# Redesigning a nanobody against a Vibrio N-acetyltransferase

The target, a Vibrio N-acetyltransferase: MKVHRAASDINVRSVRESDTTSLFKNYLGREETTQYLARKAFANEDEVSVALKKWSQSNLKTSSKIKVSVAECNQTSEVIGMLVFIFNGTHAEIHFGISPDHQNRGLATQLCLVGIEILKGSGISEIRTHPYVNHVASIRVLEKCGFVKTGVLSEYIVFPAMGNVYQDCVDMRLHLKGDIPNAFSNN

The starting nanobody: QVQLQESGGGLVQPGGSLRLSCAASGDISNIEVMGWYRQAPGHQRELVAVKALGGVAAYTESVKGRFTISRDNARKMVYLQMNSLKPEDTAVYYCNANVLVERRGRPELYDYWGQGTQVTVSS

The site centers on a target helix carrying Gln110, Leu113, Val114, Glu117, Ile118 and Lys120. On one side lies a strand containing Ile10 to Arg13, and on the other lie Lys144 and Cys145. The binder's CDR2 pairs with the strand and hydrogen-bonds to Gln110, while its CDR3 reaches Glu117, Lys120 and Lys144.

Residues are numbered sequentially along each chain, not by an antibody scheme. All structures and effects on binding here are computed, not measured. Each step mutates the template, meaning the best design so far.

## Ala58→Val and Asn98→Glu

Is binding preserved with Ala58→Val and Asn98→Glu? No, it is predicted to fall sharply.

In the template, the binder's Ala58 rests against target Ile118, and its Asn98 hydrogen-bonds to Glu117 and Lys120. The variant has no reliable pose, so its contacts are unknown. Glutamate could be repelled by Glu117, and valine could crowd Ile118, but the two effects cannot be separated.

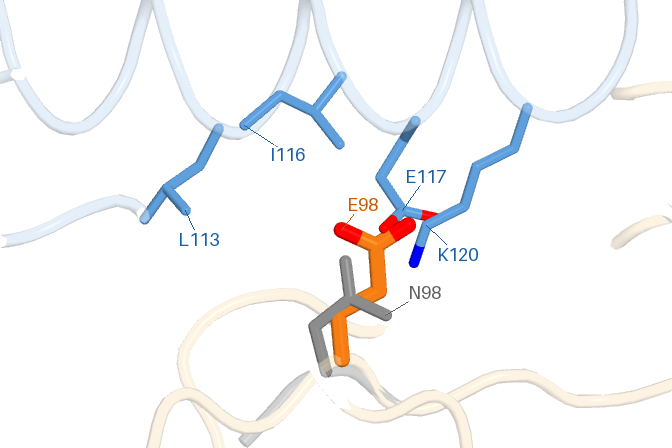
Asn98→Glu laid onto the template's pose near target Leu113, Glu117 and Lys120, with the old side chain gray, the new one orange and target residues blue. Each close-up shows one of several predicted models, with close polar atoms joined by dashes; the discussion ignores those that don't recur across predictions.

## Val56→Thr and Leu100→Phe

Should Val56→Thr with Leu100→Phe be avoided? Yes, predicted binding drops steeply.

The binder's Val56 nestles among target Ile10, Gln110 and Val114, while its Leu100 only grazes Lys144 to Gly146. Again, no dependable pose emerges. Threonine may put a hydroxyl in a largely greasy spot, or phenylalanine may be too bulky.

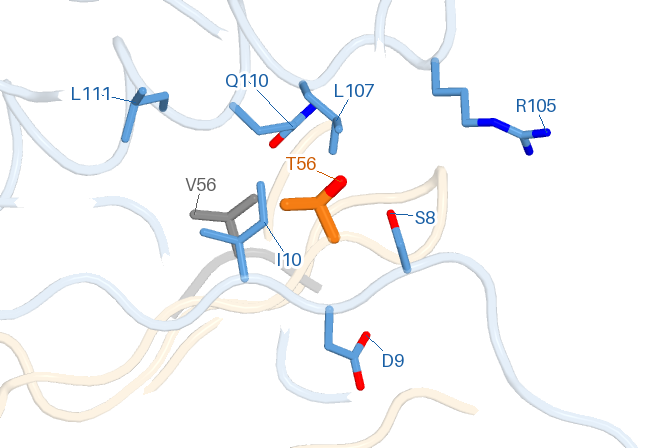
Val56→Thr near target Ile10, Leu107, Gln110 and Leu111.

## Val50→Thr and Gly54→Leu

What do Val50→Thr and Gly54→Leu do to affinity? They lower it greatly in the prediction.

Val50 in CDR2 lies against target Glu117, and the backbone of Gly54 hydrogen-bonds to Gln110. The variant cannot be placed with confidence. Glycine allows backbone shapes that leucine resists, so the loop may be strained, though the more polar Thr50 could also contribute.

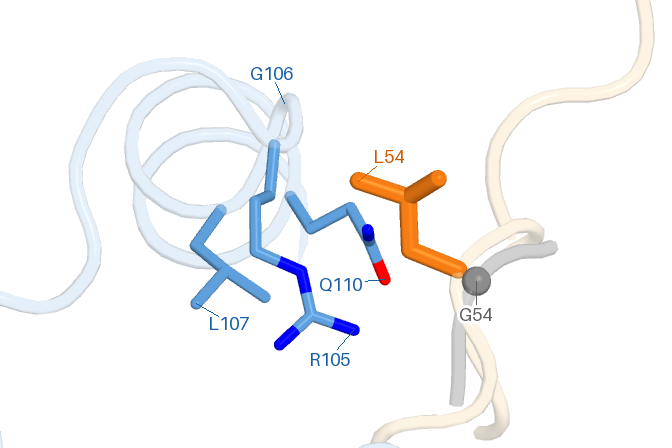
Gly54→Leu laid onto the template's pose near target Arg105, Leu107 and Gln110.

## Gly55→Pro and Tyr59→Trp

Where does the Gly55→Pro, Tyr59→Trp variant land relative to the template? Its predicted binding is on par.

The binder's Pro55 gives up glycine's backbone hydrogen bond to target Gln110, but contacts Asp9, Ile10 and Leu107 and bonds to Ile10's backbone. Trp59 leans on Asn11, which tyrosine only brushed. The pose shifts, and binder Lys64 ends up near the like-charged target Arg16. Gains and losses may cancel, and the template stays.

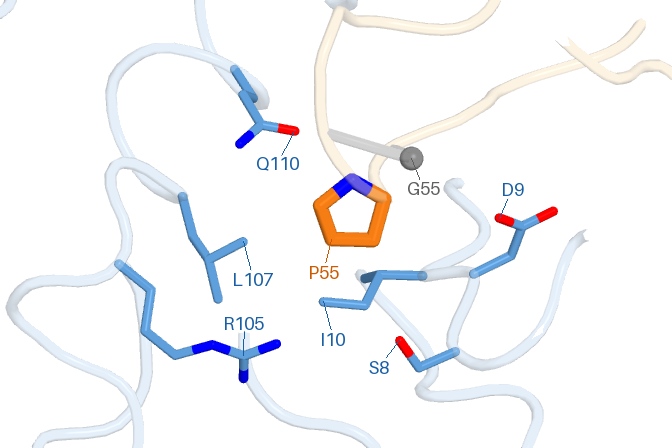
Gly55→Pro near target Asp9, Ile10, Leu107 and Gln110.

## Ala57→Ser

What is the verdict on Ala57→Ser? It is predicted to be beneficial.

This CDR2 residue pairs backbone to backbone with target Ile10 and Val12. Serine keeps those bonds and adds one from its hydroxyl to Ile10's backbone, which probably secures the strand pairing. The Ser57 design becomes the template.

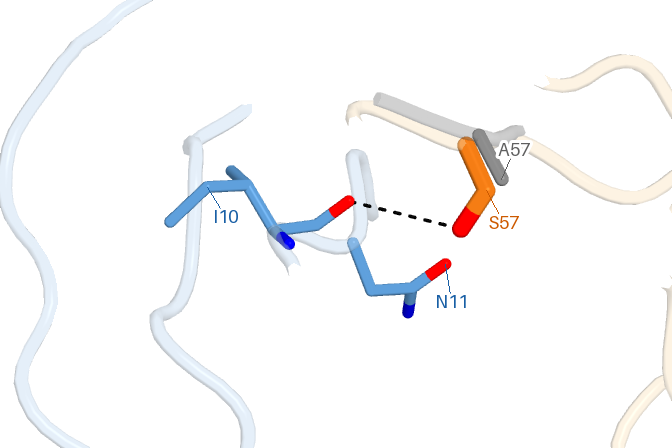
Ala57→Ser beside target Ile10 and Asn11.

## Tyr112→Phe

What does Tyr112→Phe do to the interaction? Nothing notable; the modelled interaction holds.

Tyr112 in CDR3 skims Ala183, Phe184 and Asn186 in the target's tail. Phenylalanine skims Ile180 instead, and binder Trp113 settles against that residue too. The hydroxyl seems dispensable, and the mutation is not kept.

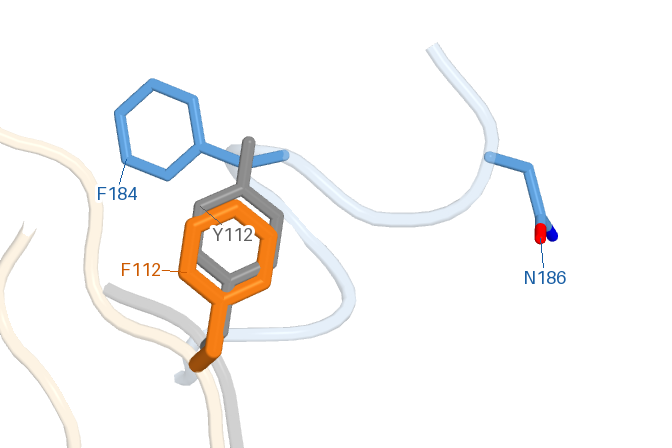
Tyr112→Phe near target Phe184 and Asn186.

## Leu53→Gly and Tyr110→Gly

Is binding preserved with Leu53→Gly and Tyr110→Gly? Yes, it is expected to be essentially unchanged.

Binder position 53 makes only glancing contact with target Gln110 either way, and binder position 110 has no lasting contact before or after. The binder's Asn98 regains a hydrogen bond to Lys120 that the current template lacks. Neither deleted side chain appears to carry much load, and the template stands.

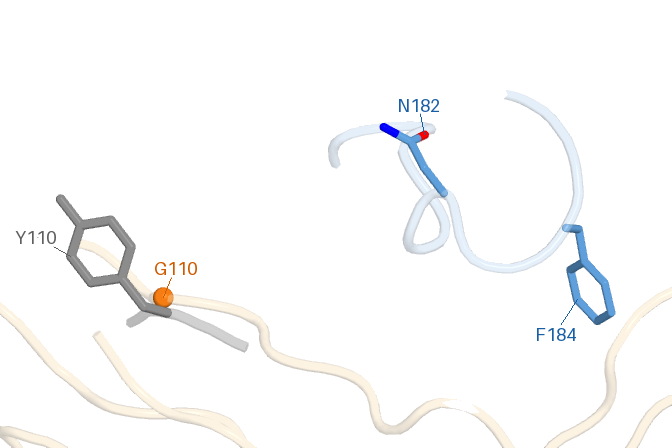
Tyr110→Gly near target Asn182 and Phe184.

## Leu109→Ile

Should Leu109→Ile be avoided? Not necessarily; it is predicted to be neutral.

Leucine at this CDR3 position touches target Leu113 and Cys145, whereas isoleucine keeps only Cys145. The spot apparently accepts either hydrophobic shape. Leu109 remains.

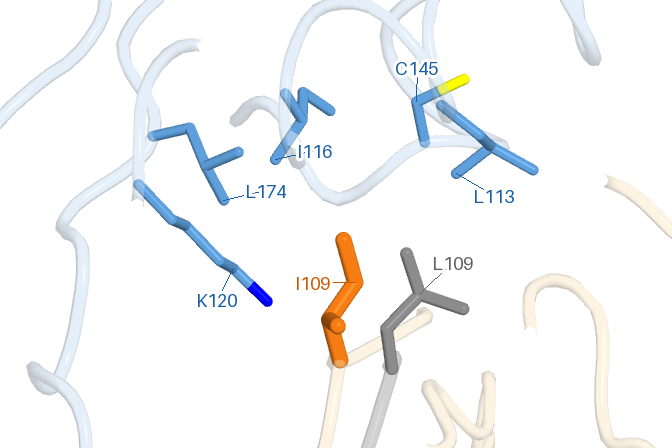
Leu109→Ile among target Leu113, Ile116, Cys145 and Leu174.

## Ser57→Ala and Pro107→Asp

What do Ser57→Ala and Pro107→Asp do to affinity? They lower the predicted affinity.

Returning to alanine removes the binder's side-chain bond to target Ile10. In CDR3, Pro107 sits against target Lys144, while aspartate hardly reaches Lys144 or Glu143 and forms no salt bridge. Binder Trp113 gains contact with Pro181. Undoing the helpful serine could explain the decline by itself, so aspartate's share is uncertain.

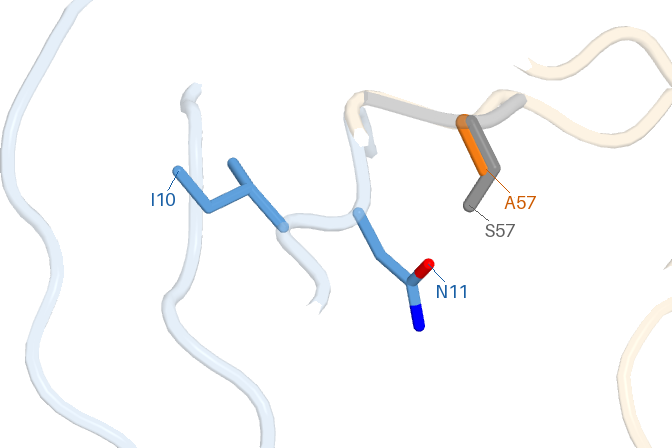
Ser57→Ala beside target Ile10 and Asn11.

## Ala58→Gln

Where does the Ala58→Gln variant land relative to the template? Far below it in predicted binding.

The binder's Ala58 now lightly touches target Asn11, Val12, Val114 and Ile118. Glutamine presses on Val12 and Ile118, so more contact is no guarantee of improvement. A long polar side chain probably fits poorly in this tight, mostly nonpolar gap. Crowding would also fit the first step's result with valine.

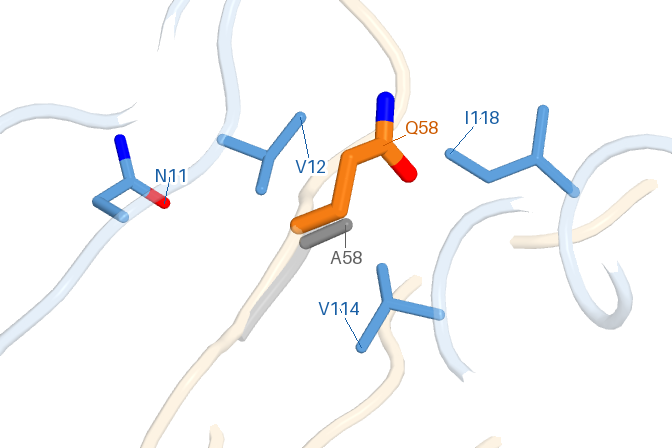
Ala58→Gln among target Asn11, Val12, Val114 and Ile118.

## Gly54→Leu

What is the verdict on Gly54→Leu alone? It is predicted to be detrimental.

Leu54 keeps its backbone bond to target Gln110 and adds side-chain contact, and binder Leu53 gains a backbone bond there. However, the binder's Gly55 and Val56 both lose theirs. Leucine seems to reshape the turn around Gln110, which may also account for part of the earlier loss alongside Val50→Thr.

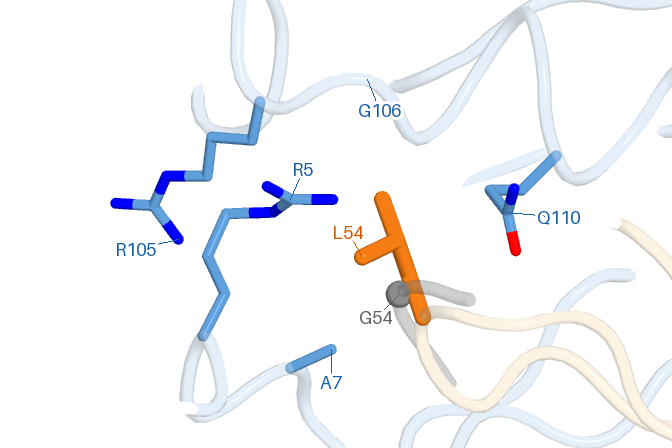
Gly54→Leu near target Arg105, Gly106 and Gln110.

## Ser57→Thr and Tyr112→Leu

What do Ser57→Thr and Tyr112→Leu do to the interaction? Little; its computed strength holds.

The binder's Thr57 retains serine's bonds and adds one to target Asn11, while Val56 gains contact with target Leu111. Binder Leu112 loses tyrosine's faint contact with the tail. The contacts do not show why the additions bring no net gain, and neither mutation is kept.

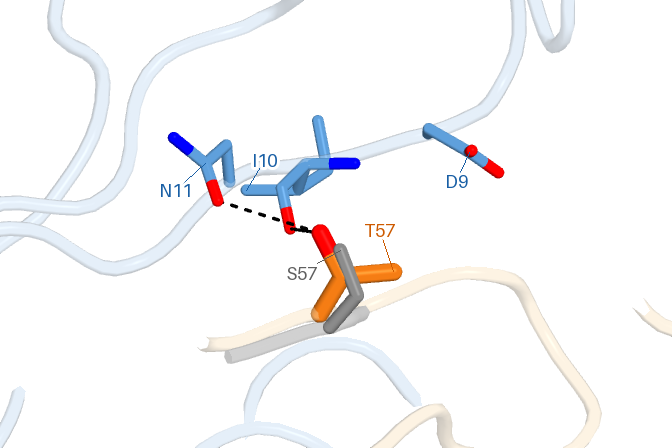
Ser57→Thr beside target Asp9, Ile10 and Asn11.

## Ser57→Tyr and Pro107→Met

Is binding preserved with Ser57→Tyr and Pro107→Met? It is predicted to be preserved and improved.

The binder's Tyr57 keeps the backbone pairing with target Ile10 and Val12. It gives up serine's extra bond, but spreads over Asp9, Ile10 and Asn11 and reaches Asn74, with which it hydrogen-bonds. Met107 rests on Lys144 as proline did, and binder Leu100 now meets Cys145. Tyrosine's broad coverage is a plausible cause, although neither mutation is tested alone. Both enter the template.

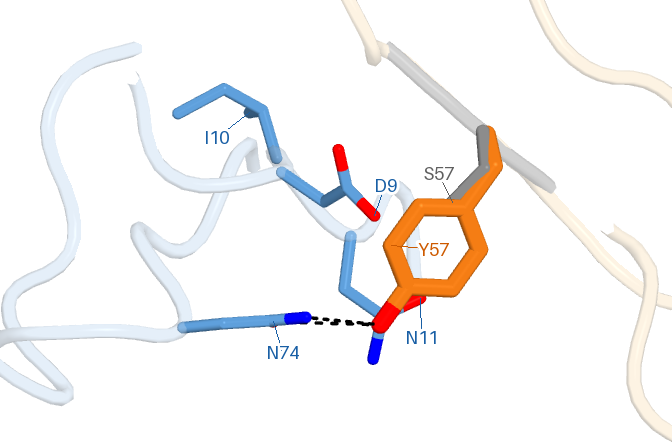
Ser57→Tyr beside target Asp9, Ile10, Asn11 and Asn74.

## Asn98→Leu and Asp111→Phe

Should Asn98→Leu with Asp111→Phe be avoided? No, the pair boosts predicted binding.

In the template, the binder's Asn98 hydrogen-bonds to target Glu117. Its Asp111 forms a salt bridge with Lys120 but also sits near the like-charged Glu117. After the mutations, Leu98 lies against Leu113 and Glu117, and Phe111 covers Glu117, Lys120 and Leu176. The pose shifts, bringing binder Tyr37, Leu47 and Leu109 against target Gly121, Glu117 and Ile116, respectively.

Charged side chains have nonpolar stems, and covering those while removing a repulsion may outweigh the lost polar bonds. The credit belongs to the pair, and both are carried forward.

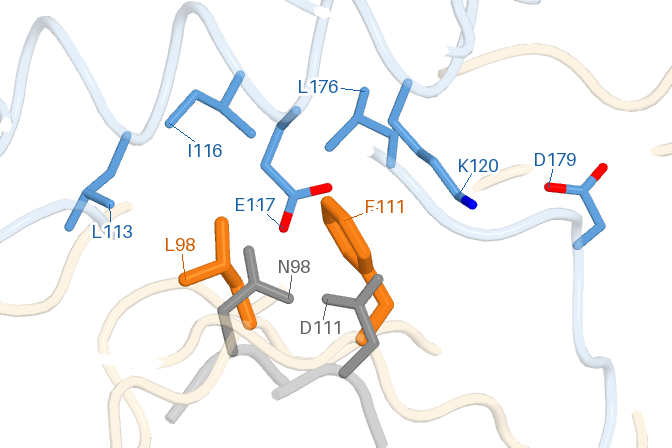
Asp111→Phe and Asn98→Leu near target Leu113, Glu117, Lys120 and Leu176.

## Glu32→Gly

What does Glu32→Gly do to affinity? Nothing meaningful; predicted affinity holds steady.

Glycine removes this CDR1 residue's contact with target Leu113. The binder's Leu98, Leu100 and Met107 also lose contact with Leu113, Cys145 and Glu143, respectively, while Leu109 gains Cys145. The contacts do not explain why so little is lost overall. Glu32 stays.

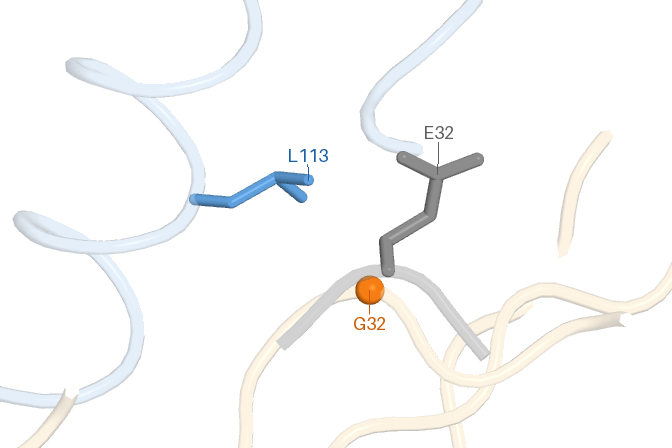
Glu32→Gly beside target Leu113.

## The final design

The best design carries Ala57→Tyr, Asn98→Leu, Pro107→Met and Asp111→Phe. Its modelled interface is confident, and it is predicted to bind far better than the starting nanobody.

Its sequence: QVQLQESGGGLVQPGGSLRLSCAASGDISNIEVMGWYRQAPGHQRELVAVKALGGVYAYTESVKGRFTISRDNARKMVYLQMNSLKPEDTAVYYCNALVLVERRGRMELYFYWGQGTQVTVSS

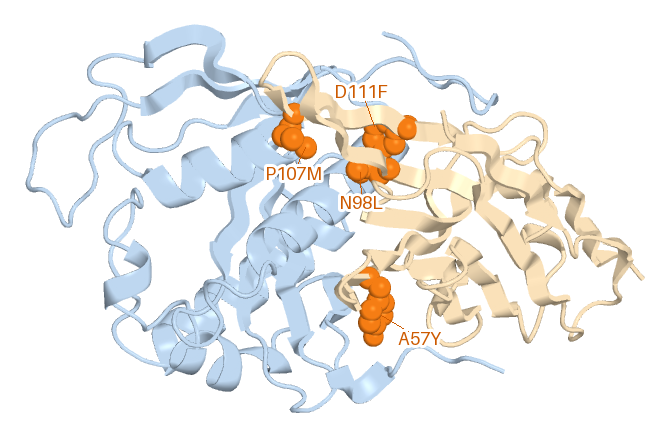
The whole final complex, with the target pale blue, the binder pale orange and the side chains that differ from the start as orange spheres.

## What this target wants from a binder

The predictions favor a CDR2 that pairs with the backbone of target Ile10 and Val12 and holds Gln110 through binder residues 54 to 56. Position 57 does better with serine than alanine, and best with tyrosine, introduced alongside Met107. Gly54 and the small Ala58 are best retained. So are Val50 and Val56, although their threonine replacements are tested only in pairs.

In CDR3, the predictions favor nonpolar coverage of the target helix, with Leu98 and Phe111 over Leu113, Glu117 and Lys120, supported by Leu100 and Leu109. Framework Tyr37 still supplies a hydrogen bond to Glu117. Binder positions 32, 53, 110 and 112 tolerate the changes tried.

The predictions argue against leucine at 54, glutamine at 58 and, less certainly, acidic side chains facing target Glu117.